Mutating a minibinder against a tetratricopeptide repeat protein

The surface covered by the binder is a group of helices and their connecting loops on a tetratricopeptide repeat protein from Alphaproteobacteria. It mixes aromatic and aliphatic side chains with polar and charged ones.

Target sequence: MKENKLVKVDKLIRERKIDEAQFELSKLGSEFYKNPEYLYLRGKIFYLNKLYYLAIDTLLIALEFEQNNKNYNLIAEIYDVLGNKELSKKFLNFNSRLMAANSLKDELSGIYRKNH

Starting minibinder, 94 residues: MSDIDEEEEELFKEYFKAIKEAAKKAKNREEGIEIIQELYDKFKDEGNEDFAPDLVAWALMKIAEKLNLDNDDALFLMGNFSDYFKDLKYFKED

Modelled complex:
């Protein structure tokens, strides 16, 4: 049931119905605030509204709860839009190296602190 | 439960309408900050602080849209609220 609500939000985003996606996302309540899929969708909505650094912050928080290739890919895309090719490549490399949880966790903590 | 859900739906519609109207008043990014702060205070005073982070996110998006903010302006607006989202929305204790 709750997962159906997130699927609905994702579908609305794919259909470019961003206001409706935000409305449906906002109704999910505080139990979703640590859910990695919720955070990914929130970050994507921020990105589509050109709030690039808020999107990156949200996606980095999602990675603290669950390592996920789509979050790394979206962060890399956002840095590319911002013209930061170095950080874009760095996040694509994290996507490639998602096999070592401890190493990845240490790198994420360092990147998160640096970007704040 | 269904009565509660309908009440929440109507509450969100009213808040989203208020956010849209308030966003129309923003002439620049500095006014946008003031408008978001006032909306946040209103949502908290009305006992809806559990939803205030989401409503602030909505206000940010509507103001950015209204002002056609570029990356530097969006960074300025975002920077005034980034700690806000960390403390209230994404790191809330269970």
């Amino acid at each position: 049931m709750k997962e159906n609500k997130l699927v609905k939000v994702d579908k609305l985003i794919r259909e470019r119905k961003i206001d409706e996606a935000q409305f449906e996302l906002s109704k999910l309540g505080s139990e979703f605030y640590k859910n990695p899929e919720y955070l990914y969708l929130r970050g994507k909505i921020f990105y589509l509204n050109k709030l690039y650094y808020l999107a990156i912050d949200t996606l980095l928080i999602a990675l603290e709860f669950e390592q996920n290739n789509k979050n790394y890919n979206l962060i890399a895309e956002i840095y590319d839009v911002l013209g930061n090719k170095e950080l874009s490549k760095k996040f694509l490399n994290f996507n490639s190296r998602l096999m070592a949880a401890n190493s990845l966790k240490d790198e994420l903590s360092g990147i998160y602190r640096k970007n704040h | 439960m269904s009565d509660i859900d309908e009440e929440e739906e109507e509450l969100f519609k009213e808040y989203f309408k208020a956010i849209k109207e308030a966003a129309k008043k923003a002439k620049n990014r500095e006014e946008g900050i003031e408008i978001i702060q006032e909306l946040y205070d209103k949502f908290k005073d009305e006992g809806n602080e559990d939803f205030a982070p989401d409503l602030v996110a909505w206000a940010l998006m509507k103001i950015a849209e209204k002002l056609n903010l570029d990356n530097d302006d969006a960074l300025f607006l975002m920077g005034n609220f980034s700690d806000y989202f960390k403390d209230l929305k994404y790191f809330k204790e269970d």

All structures and binding changes here are a model's predictions, not measurements. Each variant is compared with the parent sequence, meaning the best design so far. Mutations are always in the binder, and target residues are marked as such.

1. The starting binder has no reliable placement on the target. What comes of changing M to Y at position 61 in helix 3, with L to W at position 69 and K to D at position 89 in loops? Prediction: The combination is expected to hurt. Placement remains uncertain, so contacts cannot explain why.

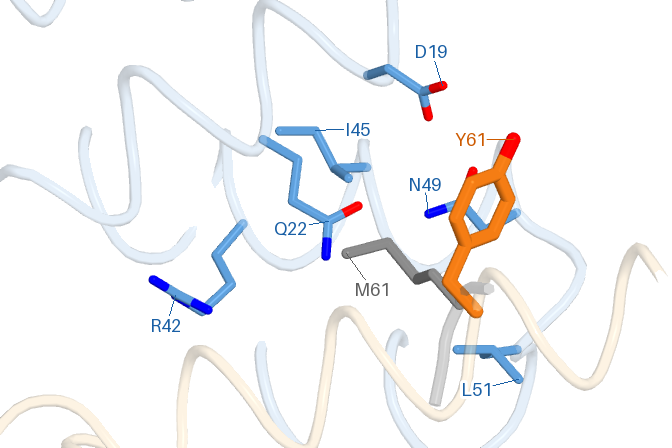
M to Y at position 61 near target Q22, R42 and N49, with the old side chain gray, the new one orange and target residues blue. These views use one predicted model apiece and draw its polar contacts as dashes; only those that persist from model to model count as bonds in the text.

2. What about K to F at position 13, which trades a charge for an aromatic ring in helix 1? Prediction: This variant is less likely to bind, by the model. It too lacks a dependable pose, leaving the cause unclear.

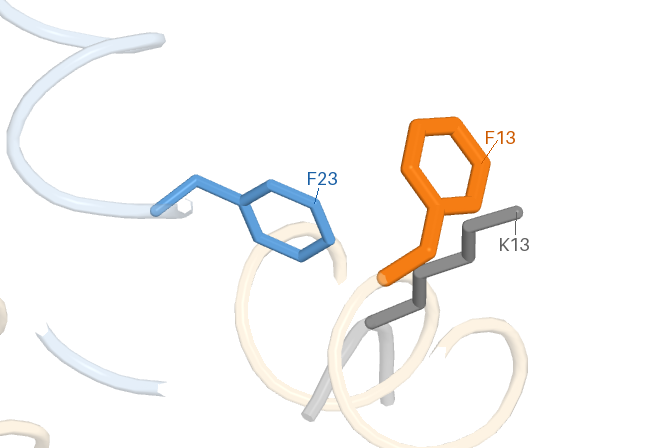
K to F at position 13, beside target F23.

3. How does the unplaced binder respond to F to Y at position 12 in helix 1 and K to A at position 62 in helix 3? Prediction: The pair is predicted to weaken binding. No trustworthy interface emerges to show whether the added hydroxyl or the lost charge matters.

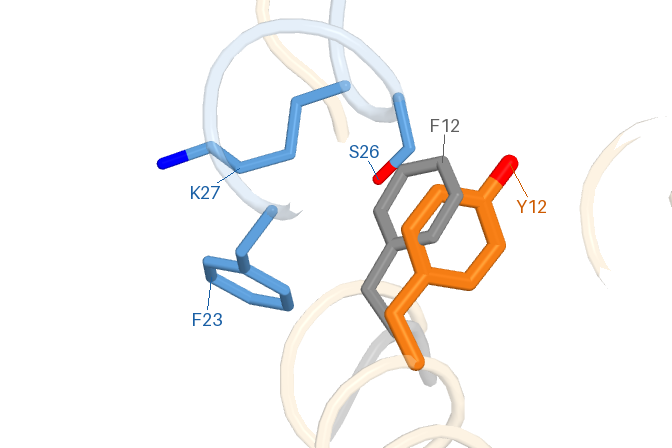
F to Y at position 12, with target F23, S26 and K27.

4. What follows from M to Q at position 61 in helix 3, A to D at position 74 in helix 4 and K to R at position 86 in a loop? Prediction: Together they are expected to hurt. Again there are no reliable contacts to interpret, and the start remains the parent sequence.

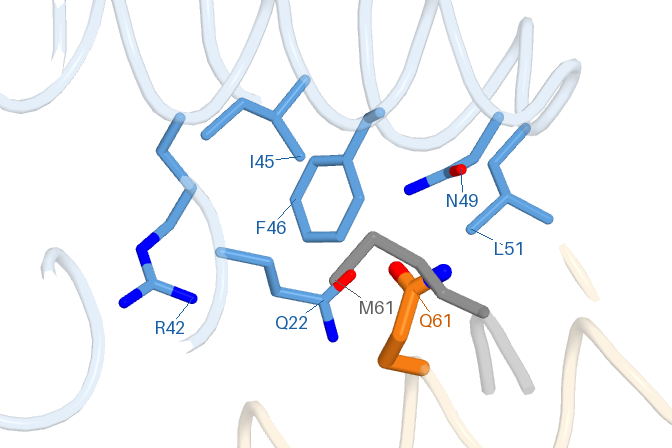
M to Q at position 61, near target R42, F46 and N49.

5. Does D to G at position 54, which removes an acidic side chain from helix 3, matter? Prediction: Modelled binding is about the same. The binder still has no settled position, and the mutation is not kept.

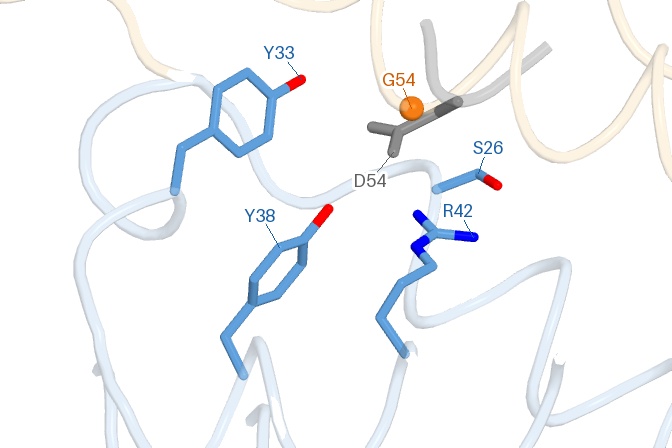
D to G at position 54, with target S26, Y33, Y38 and R42.

6. What happens with K to L at position 20 in helix 1, plus P to L at position 53 and M to I at position 61 in helix 3? Prediction: The set is predicted to strengthen binding and becomes the parent sequence. The binder now has a defined pose. L53 rests against target Y33 and makes a backbone hydrogen bond to it, I61 meets target F46 and N49, and L20 has no lasting contact. Aliphatic side chains plausibly suit these aromatic patches, and removing proline may help the backbone, but no mutation is isolated.

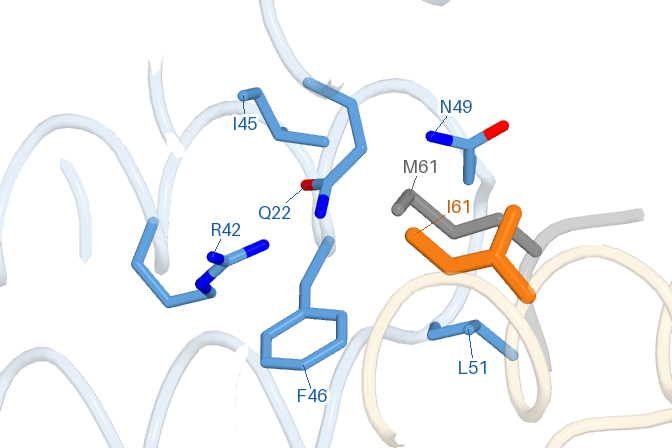
M to I at position 61, near target I45, F46 and N49.

7. L55 in helix 3 makes no consistent target contact. What does L to T at position 55 do? Prediction: It is expected to hurt. The pose becomes uncertain again, perhaps because the smaller, polar, beta-branched threonine supports the binder's helix less well.

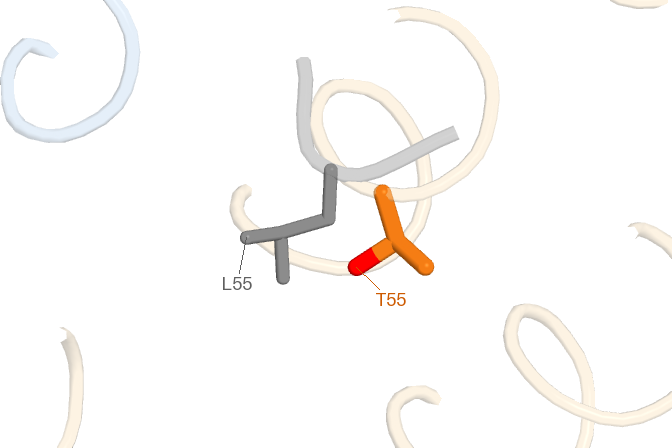
L to T at position 55, overlaid on the parent sequence's pose, with no target residue near enough to draw.

8. D54 now lies against target S26, hydrogen bonds to target Y33 and Y38, and forms a salt bridge with target R42. How does D to G at position 54 fare in this setting? Prediction: The variant is more likely to bind, by the model, and is carried forward. G54 makes a backbone hydrogen bond to target Q22, while binder F51 reaches target L28 and binder K92 reaches target E64. Losing the side chain may let the helix settle closer, a benefit that perhaps needs the defined pose missing in variant 5.

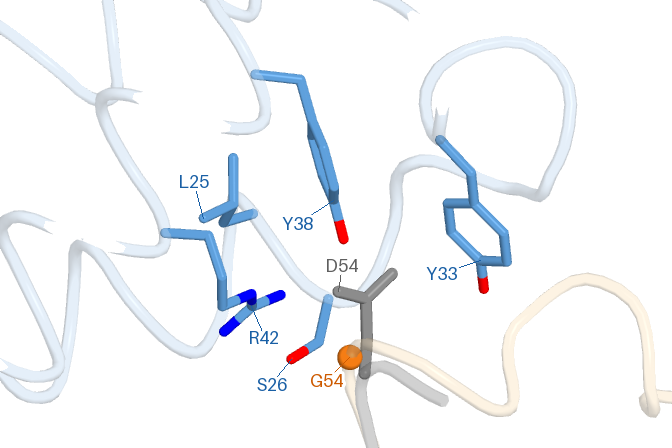
D to G at position 54, among target S26, Y33, Y38 and R42.

9. F16 in helix 1 covers target Q22, F23 and S26, the G54 backbone bonds to target Q22, and loop residue F85 grazes target I61. What of F to M at position 16, G to A at position 54 and F to Q at position 85? Prediction: Binding is predicted to weaken greatly. M16 has no stable contact, A54 meets target S26 in place of the hydrogen bond, and Q85 skims target D57, T58 and I61. Binder W58 gains target F23, but binder A57 leaves target R42. The lost ring at 16 or crowding at 54 could be responsible.

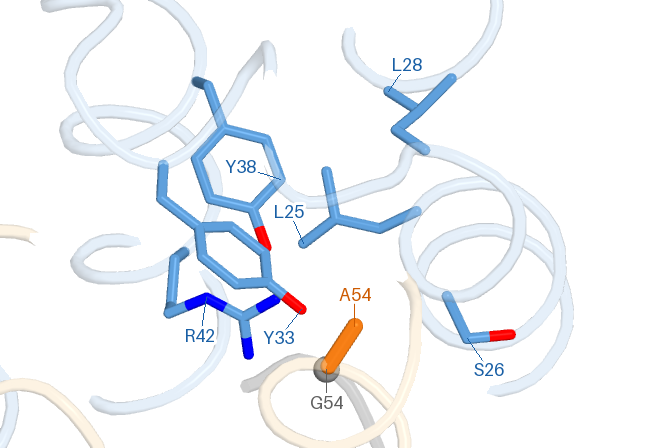
G to A at position 54, near target S26, Y33 and R42.

10. A64 in helix 3 grazes target L51. In helix 4, D72 brushes target Y53 and L75 leans on it, while loop residue E93 has no regular partner. What results from A to S at position 64, D to E at position 72, L to K at position 75 and E to L at position 93? Prediction: The set is expected to help, and all four are kept. K75 forms a salt bridge with target D57 and E72 lies against target Y53, while contacts at 64 and 93 are unchanged. Binder Y90 gains target I61, as binder F91 and K92 leave target K34 and E64. The new charge pair is a plausible contributor, though it is not tested alone.

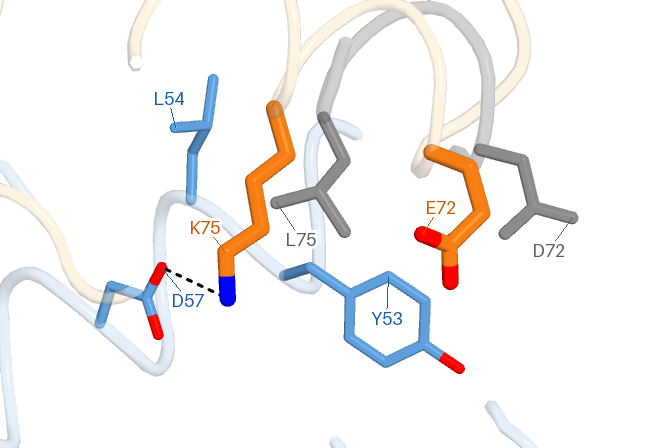
L to K at position 75 and D to E at position 72, with target Y53, L54 and D57.

11. F12 in helix 1 sits against target F23 and K27. What is the effect of F to I at position 12? Prediction: The variant is far less likely to bind, by the model. I12 touches the same residues, but binder L60 loses target L54 and binder E9 moves away from the like-charged target E24. A broad, flat ring probably fills this site in a way that a branched side chain cannot.

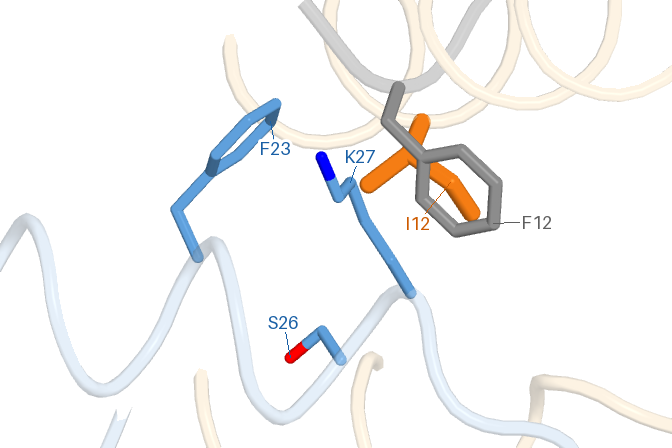
F to I at position 12, facing target F23, S26 and K27.

12. W58 in helix 3 contacts target D19 and Q22, and E72 contacts target Y53. How do W to F at position 58 and E to R at position 72 fare? Prediction: They are predicted to strengthen binding and enter the parent sequence. F58 retains target Q22, and R72 only brushes target Y53 and H116. Binder F12 gains target S26, and binder Y90 gains target L54. The smaller ring may allow a closer fit elsewhere, although the charge reversal could also contribute.

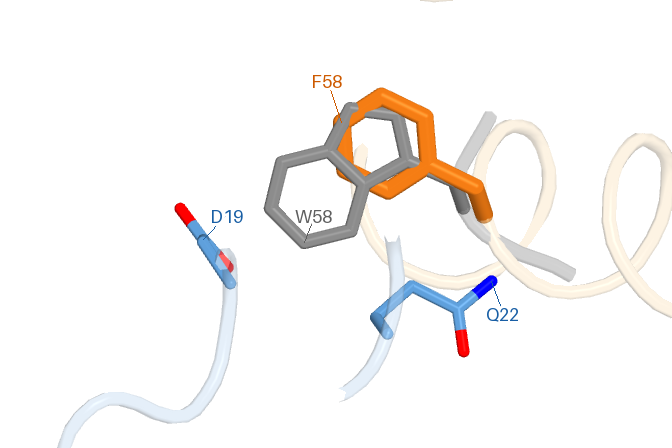
W to F at position 58, beside target D19 and Q22.

13. D3 in helix 1 has no lasting target contact, whereas loop residue F51 lies across target K27, L28 and G29. What about D to E at position 3 with F to Y at position 51? Prediction: The pair is expected to hurt. Y51 keeps the same neighbours, but binder D87 loses its contact and salt bridge with target K34, and binder Y90 leaves target L54. Accommodating the hydroxyl may disturb the fit farther away.

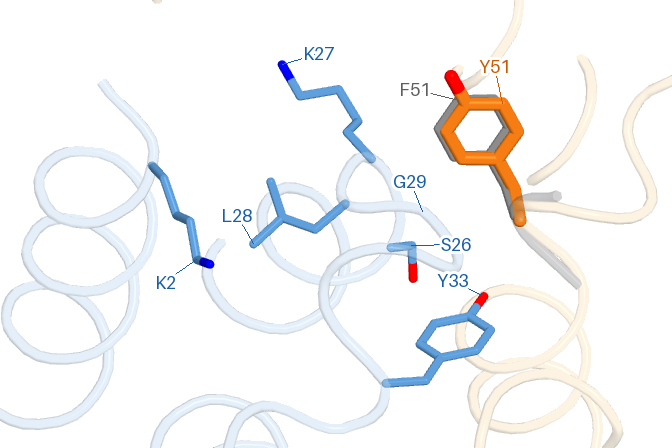
F to Y at position 51, with target K27, L28 and G29.

14. Neither M1 nor D3, at the binder's N terminus, holds onto the target. What do M to N at position 1 and D to E at position 3 change? Prediction: Expected binding is essentially unchanged, and the parent sequence stays. Neither new residue engages the target. Binder D87 again loses its salt bridge to target K34, suggesting that this bridge matters little and that tyrosine is the likelier problem in variant 13.

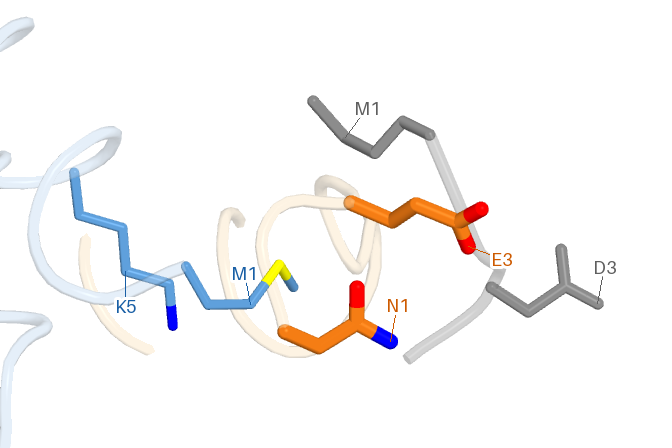
M to N at position 1 and D to E at position 3, with target M1 and K5 and the old binder overlaid on the new pose.

15. E9 in helix 1 touches target F23 and pairs with target K27, close to target E24, while F58 meets target Q22. In the last loop, Y90 spans target L54, D57, T58 and I61, hydrogen bonding to the threonine, and F91 contacts target D57. What follows from E to Y at position 9, F to A at position 58, Y to W at position 90 and F to D at position 91? Prediction: Binding is predicted to weaken sharply. No reliable pose remains. Removing a salt bridge, altering several aromatic contacts and placing an acid near target D57 could each contribute.

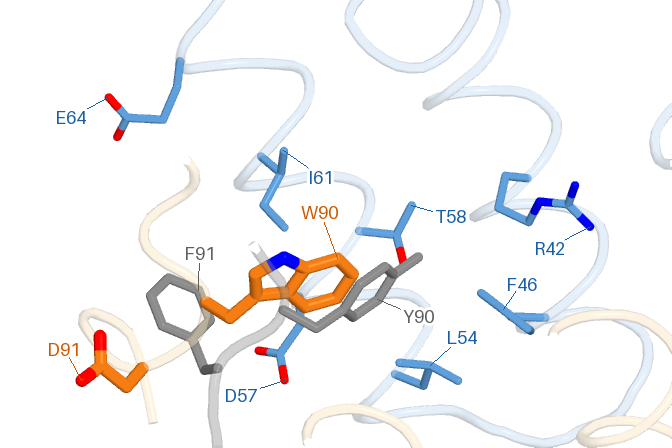
Y to W at position 90 and F to D at position 91, near target L54, D57, T58 and I61.

16. With F51 spanning target K27, L28 and G29, what does F to M at position 51 do alone? Prediction: It is expected to hurt badly. M51 holds only target K27, and binder F16 loses target Q22, although binder D50 gains target G29. A narrow, flexible chain apparently cannot replace the ring's coverage of this target loop.

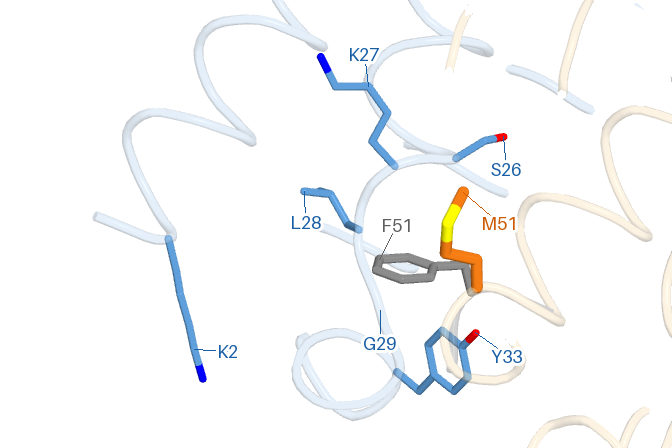
F to M at position 51, with target K27, L28 and G29.

17. E21 in helix 1 has no stable target partner. In helix 3, A57 sits against target R42 and F46, and L60 against target L54. What comes of E to K at position 21, A to I at position 57 and L to V at position 60? Prediction: By the model, this variant is much less likely to bind. K21 stays unengaged, I57 keeps the same partners, and V60 scarcely reaches target L54. Binder K75, Y84 and F85 gain contacts, but binder A52 and G54 lose backbone hydrogen bonds to target Y33 and Q22, and binder L53 leaves target Y38. Extra bulk at 57 may lift the helix while valine falls short.

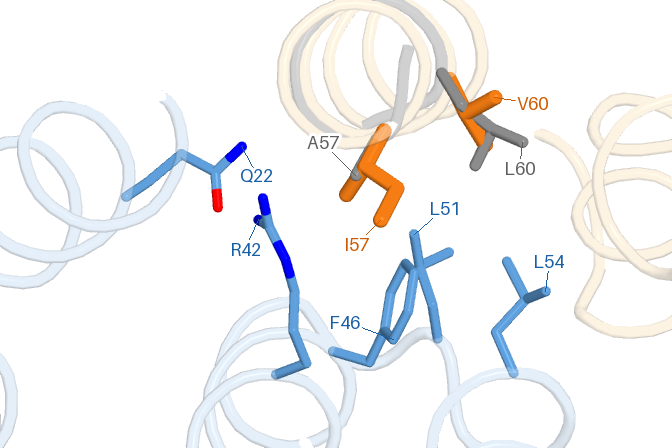
A to I at position 57 and L to V at position 60, near target R42, F46 and L54.

18. F12 contacts target F23, S26 and K27, loop residue D50 hydrogen bonds to target S30 and Y33, and L55 now grazes target S26. How do F to I at position 12, D to L at position 50 and L to M at position 55 fare? Prediction: They are predicted to weaken binding greatly. The pose shifts, with I12 losing target S26, M55 resting on it, and L50 meeting target S30, F32, Y33 and Y38. Binder Y90 gains a hydrogen bond to target E64, but those from positions 50, 52 and 53 vanish. Nonpolar contact may be a poor substitute for that network, though I12 is already very costly alone.

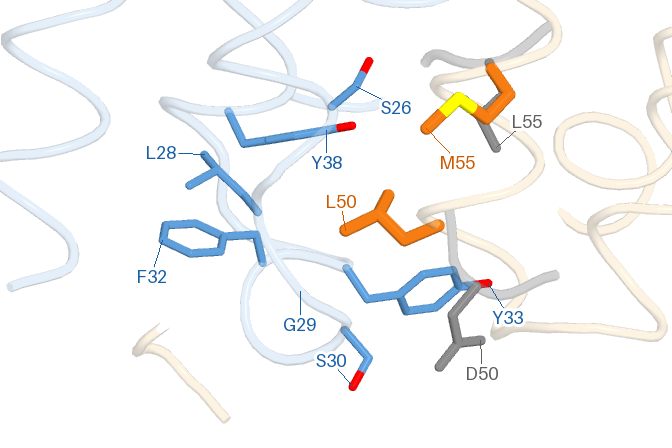
D to L at position 50 and L to M at position 55, near target S26, S30 and Y33, with the old binder overlaid on the new pose.

19. E9 pairs with target K27, L53 lies against target Y33 and Y38, K89 brushes target I61, and terminal D94 has no regular contact. What happens with E to F at position 9, L to Y at position 53, K to E at position 89 and D to S at position 94? Prediction: The set is expected to hurt severely. F9 only skims target K27, Y53 adds target R42, and E89 and S94 hold nothing. Despite gains elsewhere, binder F12 and K13 both leave target F23. Losing the salt bridge may loosen helix 1, but the mutations cannot be separated.

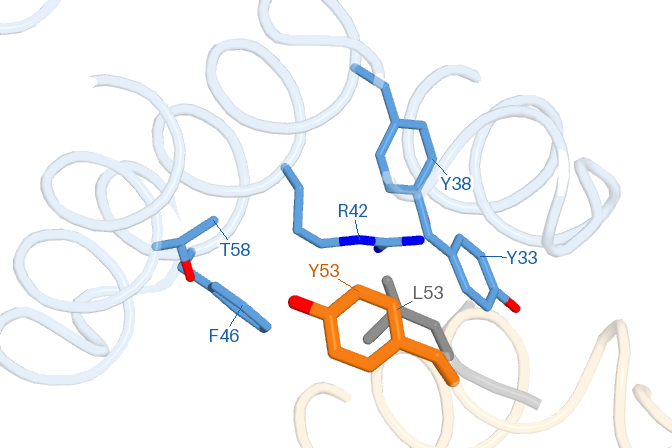
L to Y at position 53, among target Y33, Y38 and R42.

The best design overall is variant 12, which is far more likely to bind than the start, by the model, and has a confidently predicted interface. Its new residues are L20, L53, G54, F58, I61, S64, R72, K75 and L93.

Final sequence: MSDIDEEEEELFKEYFKAILEAAKKAKNREEGIEIIQELYDKFKDEGNEDFALGLVAFALIKISEKLNLDNRDAKFLMGNFSDYFKDLKYFKLD

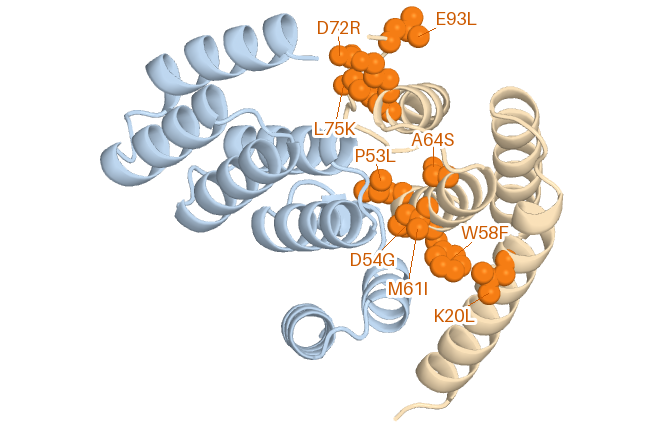
The final complex, with the target pale blue, the binder pale orange and side chains that differ from the start as orange spheres.

The predictions favor phenylalanine at binder positions 12 and 51, against the target stretch from F23 to G29, and single mutations support both choices. Nearby, the favored design keeps another ring at 16 and an acid at 9 for target K27. Its D50, A52 and L53 hydrogen bond around target S30 and Y33. Along helix 3, the predictions favor glycine at 54 and leucine at 55 and, on evidence from combined mutations, a small residue at 57, phenylalanine at 58 and large aliphatic side chains at 53, 60 and 61. Lysine at 75 for target D57 and tyrosine at 90 for target T58 and its neighbours extend the interface, also without isolated tests. The predictions argue against replacing the rings at 12 and 51 with aliphatic chains or putting threonine at 55 and, less certainly, against crowding 54 and 57, adding a hydroxyl at 51 or trading the polar contacts at 9 and 50 for hydrophobic bulk.